Designing a minibinder against a SnoaL-like protein

Our target was a SnoaL-like protein from Geodermatophilus tzadiensis, or possibly one domain of it. Its site brought together helix, strand and loop residues, with hydrophobic side chains lying near two arginines.

The target sequence was: MVDAFNDGRVDELVADTTADYRYSDPFLGAVDGAAAHEALMRQVLERFPDRRMELLECWVAEGVEVARYRWTGTPADGGAPVEVLFVAVLEFEDGHLRRWANHRS

The starting design, an 82-residue minibinder, was: SMLLPAEEKARTKAQLFELLDDPDKEGEAADVVLSLLESGYSGDHLLEMLEEVEIGLQMLKGPAAARRARRVRRRVRRRVYQ

The binder relied mainly on its third helix, which faced the target's loop residues Phe27, Leu28 and Phe48, helical residues Leu40, Gln43 and Arg47, and strand residues Trp71 and Arg104. All structures and binding outcomes here came from computation, not measurement. Each variant was made from, and compared with, the best design so far, which we called the template.

Variant 1. We began with binder glutamine 58 to serine and leucine 60 to alanine. Gln58 had hydrogen-bonded to the backbone of target Ala80, while Leu60 had rested against target Leu28, Leu40 and Gln43. Predicted affinity fell. Ser58 only grazed the target, and Ala60 made just a backbone hydrogen bond to target Arg47. The lost contacts probably outweighed a new one between binder Pro63 and target Asp77.

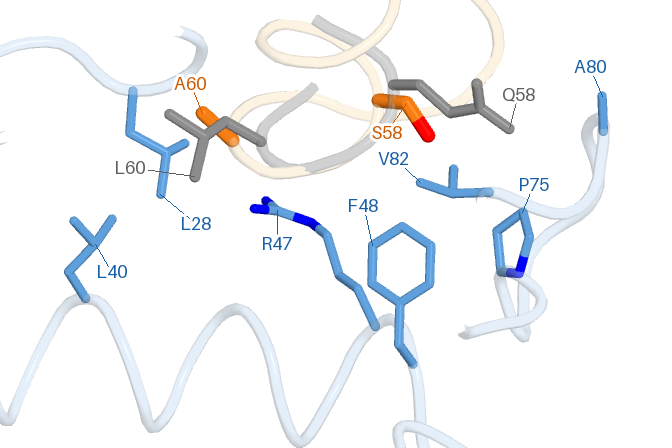
Leucine 60 to alanine and glutamine 58 to serine, with old side chains gray, new ones orange, and target residues including Leu28, Arg47 and Ala80 blue. Throughout, dashed lines are the polar contacts of just the one model drawn; the discussion ignores those that don't recur across predictions.

Variant 2. Next came glutamine 58 to aspartate, methionine 59 to lysine and leucine 60 to phenylalanine. In the middle of that stretch, Met59 had nestled against target Leu28, Phe48 and Trp71. The variant ranked far worse, and no reliable complex emerged. A charge among those hydrophobic residues was a plausible cause, though any of the substitutions could have contributed.

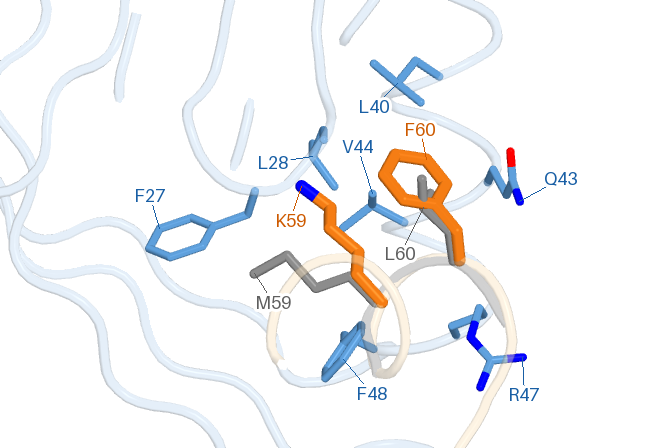
Leucine 60 to phenylalanine and methionine 59 to lysine, overlaid on the template's pose near target Leu28, Leu40 and Phe48.

Variant 3. Glutamate 48 to glutamine was paired with leucine 60 to threonine. Binder Glu48 had only brushed target Arg104, whereas Leu60 had lain against target Leu28 and Leu40. The pair was predicted to impair binding, and the binder's placement became uncertain. Threonine, smaller and more polar than leucine, may have covered that patch poorly.

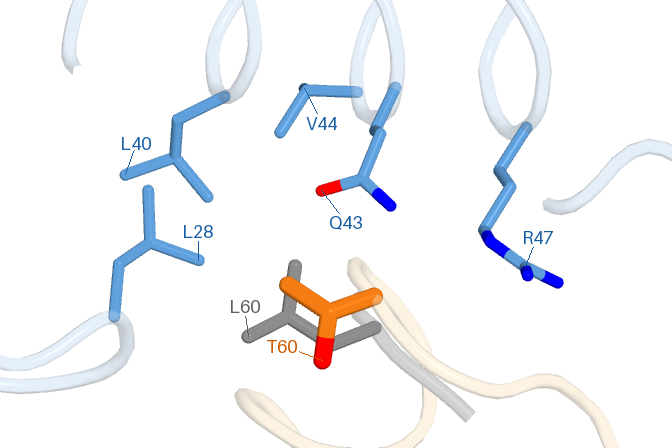
Leucine 60 to threonine, beside target Leu28, Leu40 and Gln43.

Variant 4. Isoleucine 55 to phenylalanine changed a residue that leaned on target Phe27. The predicted effect was negative. With no dependable structure to inspect, we could only suspect that the larger, rigid ring fitted badly beside Phe27.

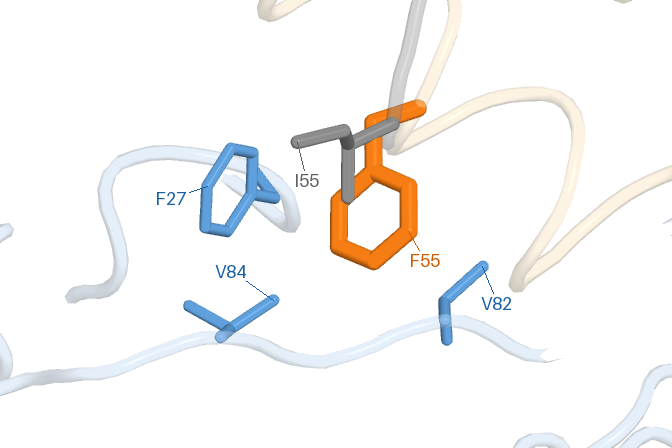
Isoleucine 55 to phenylalanine, with target Phe27, Val82 and Val84.

Variant 5. Lysine 61 to arginine altered a residue whose backbone hydrogen-bonded to target Arg47. Predicted affinity rose, and this variant became the template. Arg61 kept both the positive charge and the backbone bond, so the contacts did not explain the gain.

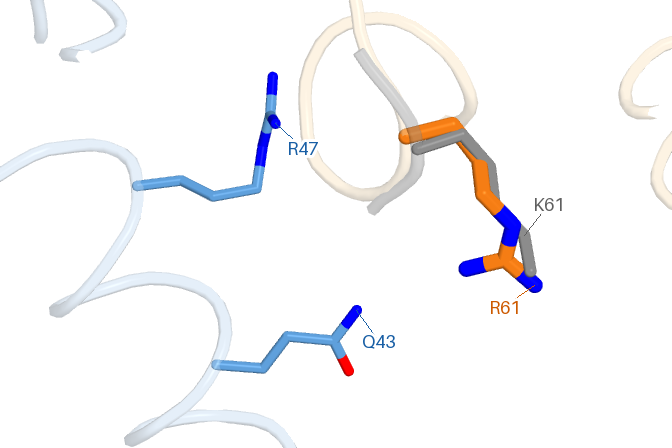
Lysine 61 to arginine, near target Gln43 and Arg47.

Variant 6. Here the substitutions were glutamate 51 to glutamine, glycine 56 to glutamate and arginine 61 to phenylalanine. On the target, Glu51 had formed a salt bridge with Arg104, Gly56 had skimmed Phe27, and Arg61 had bonded to Arg47. By the model, this variant was far less likely to bind, and it found no convincing position. Losing the salt bridge or crowding Phe27 could each have been responsible.

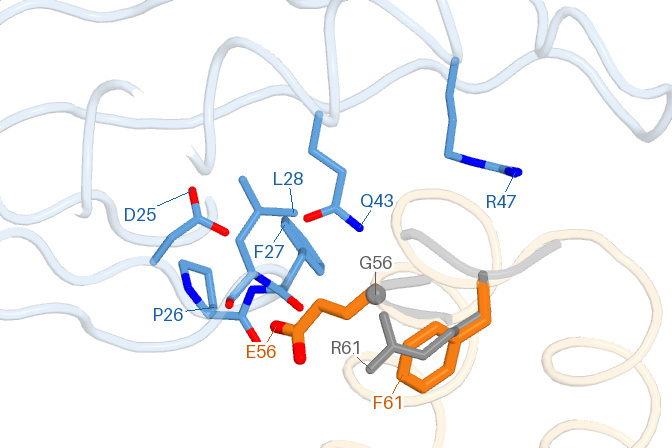
Arginine 61 to phenylalanine and glycine 56 to glutamate, overlaid on the template's pose near target Phe27 and Arg47.

Variant 7. Methionine 59 to leucine came with leucine 60 to alanine. Between them, the old side chains had covered target Leu28, Leu40, Gln43, Phe48 and Trp71. Predicted affinity fell sharply, leaving the binding geometry unresolved. Reshaping one hydrophobic residue while shortening its neighbor probably removed too much packing.

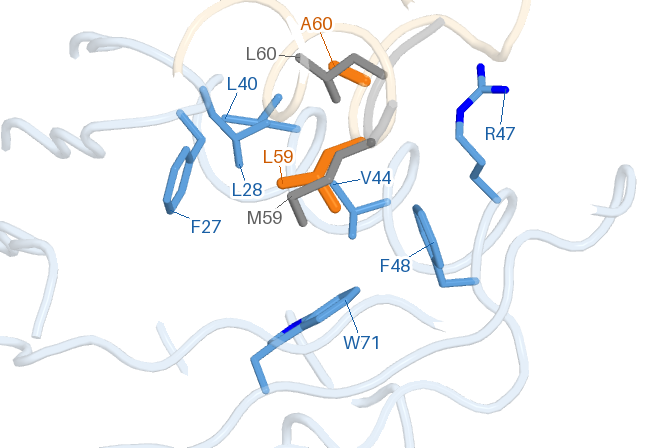
Methionine 59 to leucine and leucine 60 to alanine, facing target Leu28, Leu40, Phe48 and Trp71.

Variant 8. Methionine 59 to arginine changed only the residue seated against target Leu28, Phe48 and Trp71. The predicted effect was strongly negative, with no trustworthy pose. That nonpolar pocket presumably could not compensate for stripping water from a large charged group.

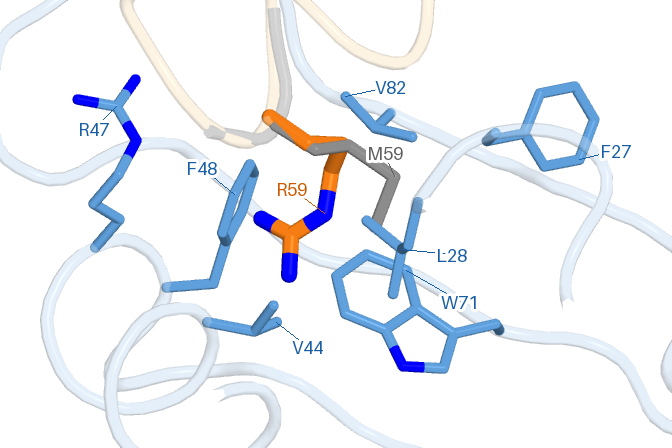
Methionine 59 to arginine, overlaid on the template's pose among target Leu28, Phe48 and Trp71.

Variant 9. In the same pocket, methionine 59 to leucine was now tried alone. It ranked worse than the template. Leu59 still touched target Leu28, Phe48 and Trp71 and kept the backbone hydrogen bond to Arg47, so the contacts offered no explanation. Perhaps branched leucine fitted less closely than flexible methionine.

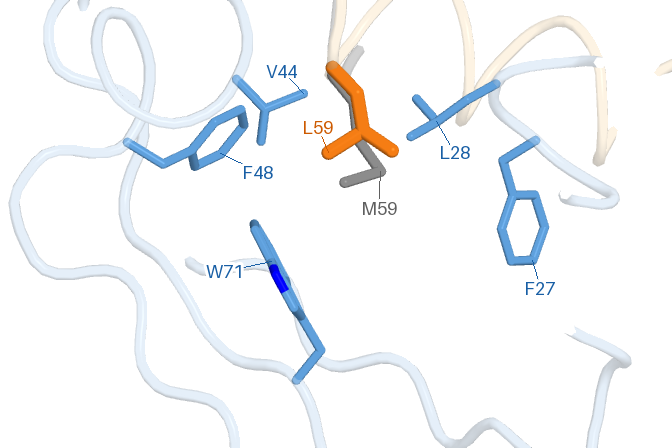
Methionine 59 to leucine, among target Leu28, Phe48 and Trp71.

Variant 10. Glutamine 58 to tyrosine was combined with methionine 59 to leucine, changing the partner of target Ala80 along with the pocket residue. The pair was predicted to improve binding, and both entered the template. Tyr58 kept the Ala80 hydrogen bond, added a backbone bond to target Arg47, and lay against target Pro75 and Val82, while Leu59 held the pocket contacts. Since Leu59 alone had ranked worse, the gain pointed to tyrosine, probably because its ring added packing without sacrificing hydrogen bonding.

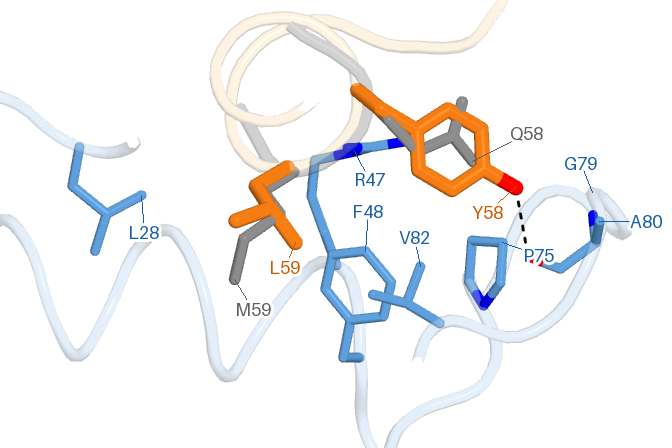
Methionine 59 to leucine and glutamine 58 to tyrosine, with target Phe48, Pro75, Ala80 and Val82.

Variant 11. This variant carried lysine 9 to tyrosine, glutamate 48 to methionine and isoleucine 55 to leucine. Lys9 had made no lasting target contact, Glu48 had grazed target Arg104, and Ile55 had pressed against target Phe27. It ranked better, and all three were carried forward. The new residues made much the same contacts, but binder Glu52 regained a salt bridge to Arg104 seen in the starting design. A subtle shift in fit may have helped, though no single substitution could be credited.

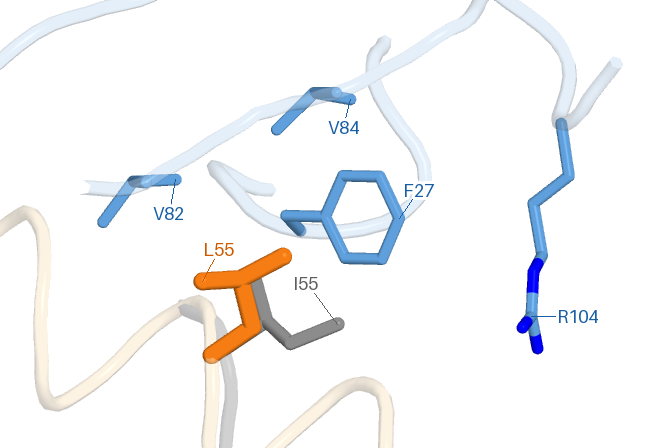
Isoleucine 55 to leucine, beside target Phe27, Val82, Val84 and Arg104.

Variant 12. Glycine 56 to isoleucine added a side chain where the binder had only lightly met target Phe27. Predicted affinity dropped steeply, and the binder could not be placed reliably. Glycine's smallness had probably let the helix approach the target loop.

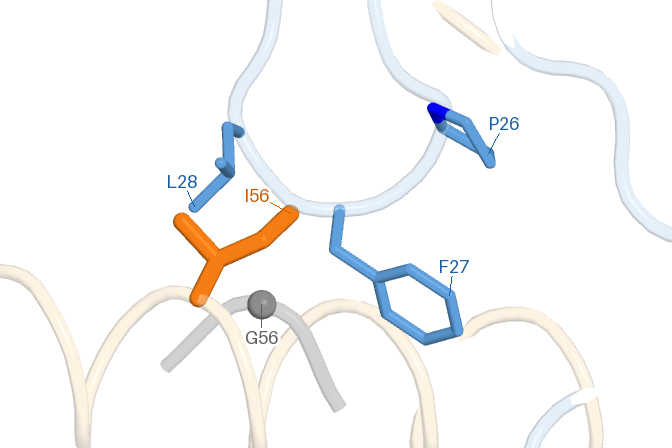
Glycine 56 to isoleucine, opposite target Pro26, Phe27 and Leu28.

Variant 13. We then came to glutamate 51 to isoleucine, tyrosine 58 to phenylalanine and leucine 59 to phenylalanine. The old residues had engaged, respectively, target Arg104, Ala80 and Val82, and the Trp71 pocket. This combination was predicted to impair binding severely and gave no clear pose. It removed a charge and a hydroxyl and enlarged the pocket residue, any of which might have mattered.

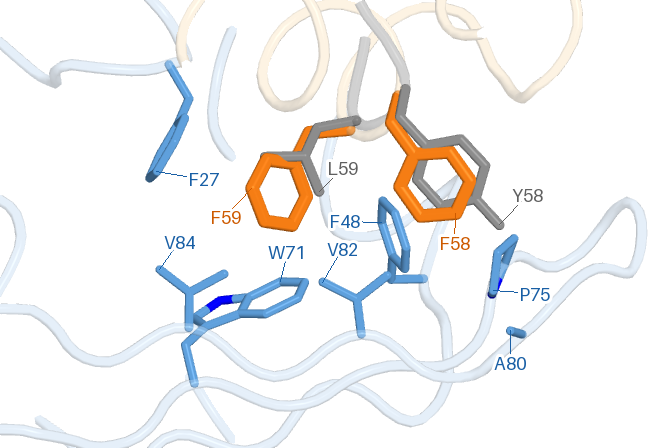
Leucine 59 and tyrosine 58 each to phenylalanine, near target Phe48, Trp71, Ala80 and Val82.

Variant 14. Glutamate 52 to arginine accompanied leucine 60 to methionine. Glu52 had touched target Pro26 and Phe27 and paired with Arg104, while Leu60 had covered target Leu28 and Leu40. The variant ranked far worse, with its docking left in doubt. Repulsion between Arg52 and target Arg104 seemed likely, although methionine's share was unknown.

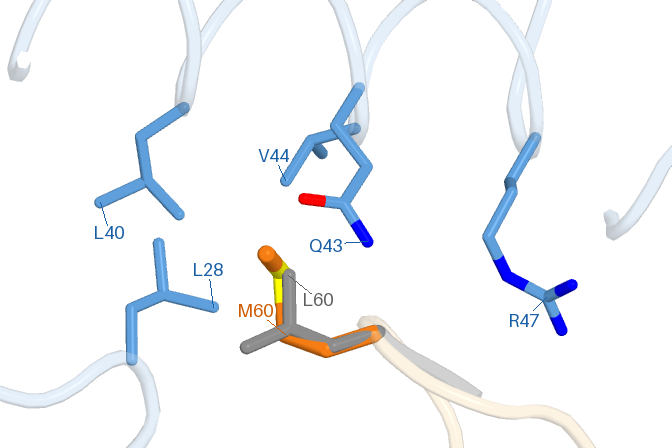
Leucine 60 to methionine, overlaid on the template's pose by target Leu28, Leu40 and Gln43.

Variant 15. Glutamate 52 to tyrosine, tyrosine 58 to methionine and leucine 60 to aspartate changed the partners of target Arg104, Ala80 and Leu40, respectively. The model judged binding much less likely and settled on no arrangement. The loss plausibly combined a missing salt bridge, a missing hydrogen bond and a charge facing hydrophobic surface.

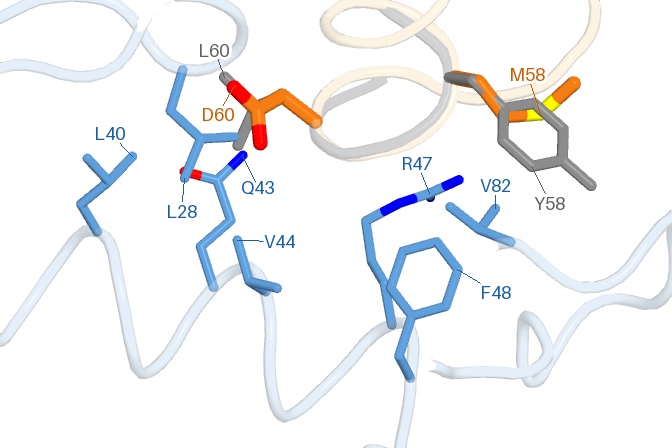
Tyrosine 58 to methionine and leucine 60 to aspartate, overlaid on the template's pose near target Leu28, Leu40 and Val82.

Variant 16. Lysine 13 to glutamine was tried with glutamate 51 to tyrosine. Lys13, on the binder's first helix, had hydrogen-bonded to the backbone of target Pro26, and Glu51 had paired with target Arg104. Predicted affinity fell a long way. Gln13 preserved its hydrogen bond, but Tyr51 scarcely reached target Phe27 and Arg104, making the lost salt bridge the likelier cause.

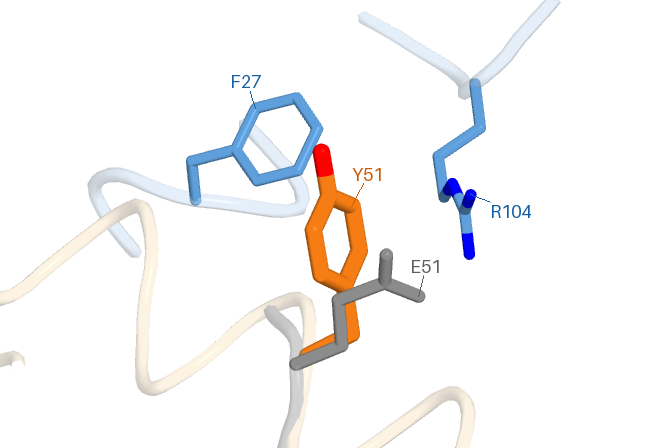
Glutamate 51 to tyrosine, beside target Phe27 and Arg104.

Variant 17. Glutamate 51 to alanine changed that same partner of target Arg104 on its own. The predicted effect was large and negative, and no credible complex formed. Because alanine generally suits helices, the missing carboxylate was a more plausible reason than a damaged fold.

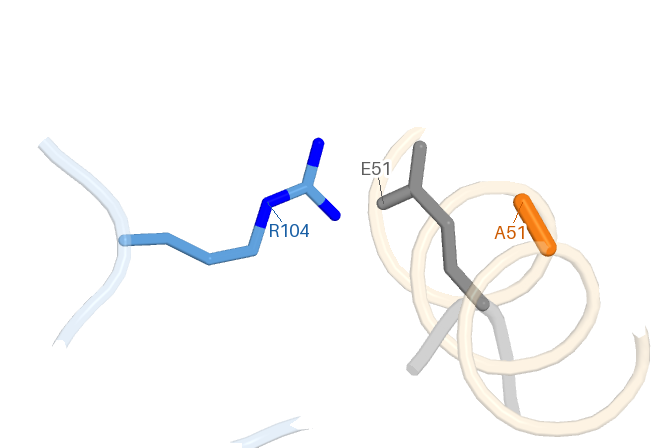
Glutamate 51 to alanine, opposite target Arg104.

Variant 18. Lysine 13 to glutamate joined leucine 59 to glutamate and leucine 60 to tyrosine. Lys13 had bonded to target Pro26, and both leucines had rested on the hydrophobic surface around target Leu28. The variant ranked far worse and had no well-defined pose. Glutamate would be unable to donate the hydrogen bond at 13 and costly to bury at 59, though these effects could not be separated from tyrosine's.

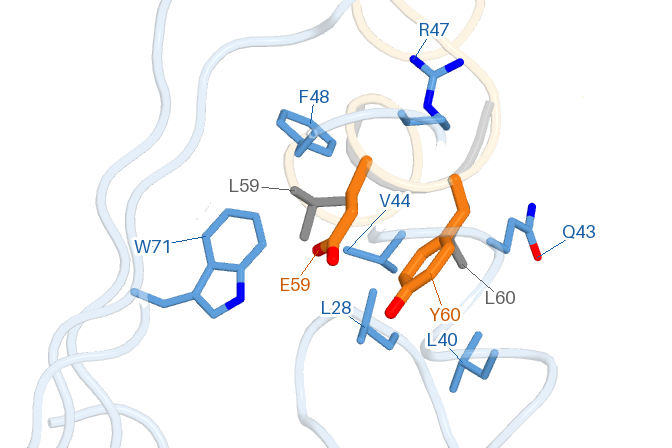
Leucine 59 to glutamate and leucine 60 to tyrosine, overlaid on the template's pose near target Leu28, Leu40, Phe48 and Trp71.

The best design overall was variant 11, carrying Tyr9, Met48, Leu55, Tyr58, Leu59 and Arg61. It ranked far better than the starting design, and its interface was predicted with confidence.

Its sequence was: SMLLPAEEYARTKAQLFELLDDPDKEGEAADVVLSLLESGYSGDHLLMMLEEVELGLYLLRGPAAARRARRVRRRVRRRVYQ

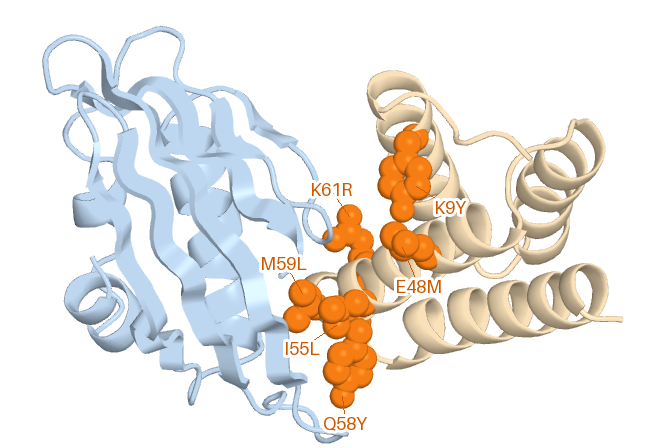
The whole final complex, with the target pale blue, the binder pale orange, and side chains that differ from the start as orange spheres.

So what did this target want? Opposite its Arg104, the predictions favored glutamates at binder positions 51 and 52, with the clearest evidence at 51. Beside target Phe27, they favored an aliphatic residue at 55 and glycine at 56. Tyrosine suited 58, reaching both target Val82 and the Ala80 backbone. Arginine ranked above lysine at 61, and a hydrogen-bond donor at 13 met the backbone of target Pro26.

The hydrophobic contacts centered on binder positions 59 and 60. The pocket of target Leu28, Phe48 and Trp71 accepted methionine or leucine at 59; methionine ranked better in the direct comparison but was never tried alongside Tyr58. Every variant that replaced Leu60 ranked lower, although none changed it alone. The predictions argued against charges at 59, added bulk at 55 or 56, shrinking Leu60 or making it polar, and giving up the acidic partners of target Arg104.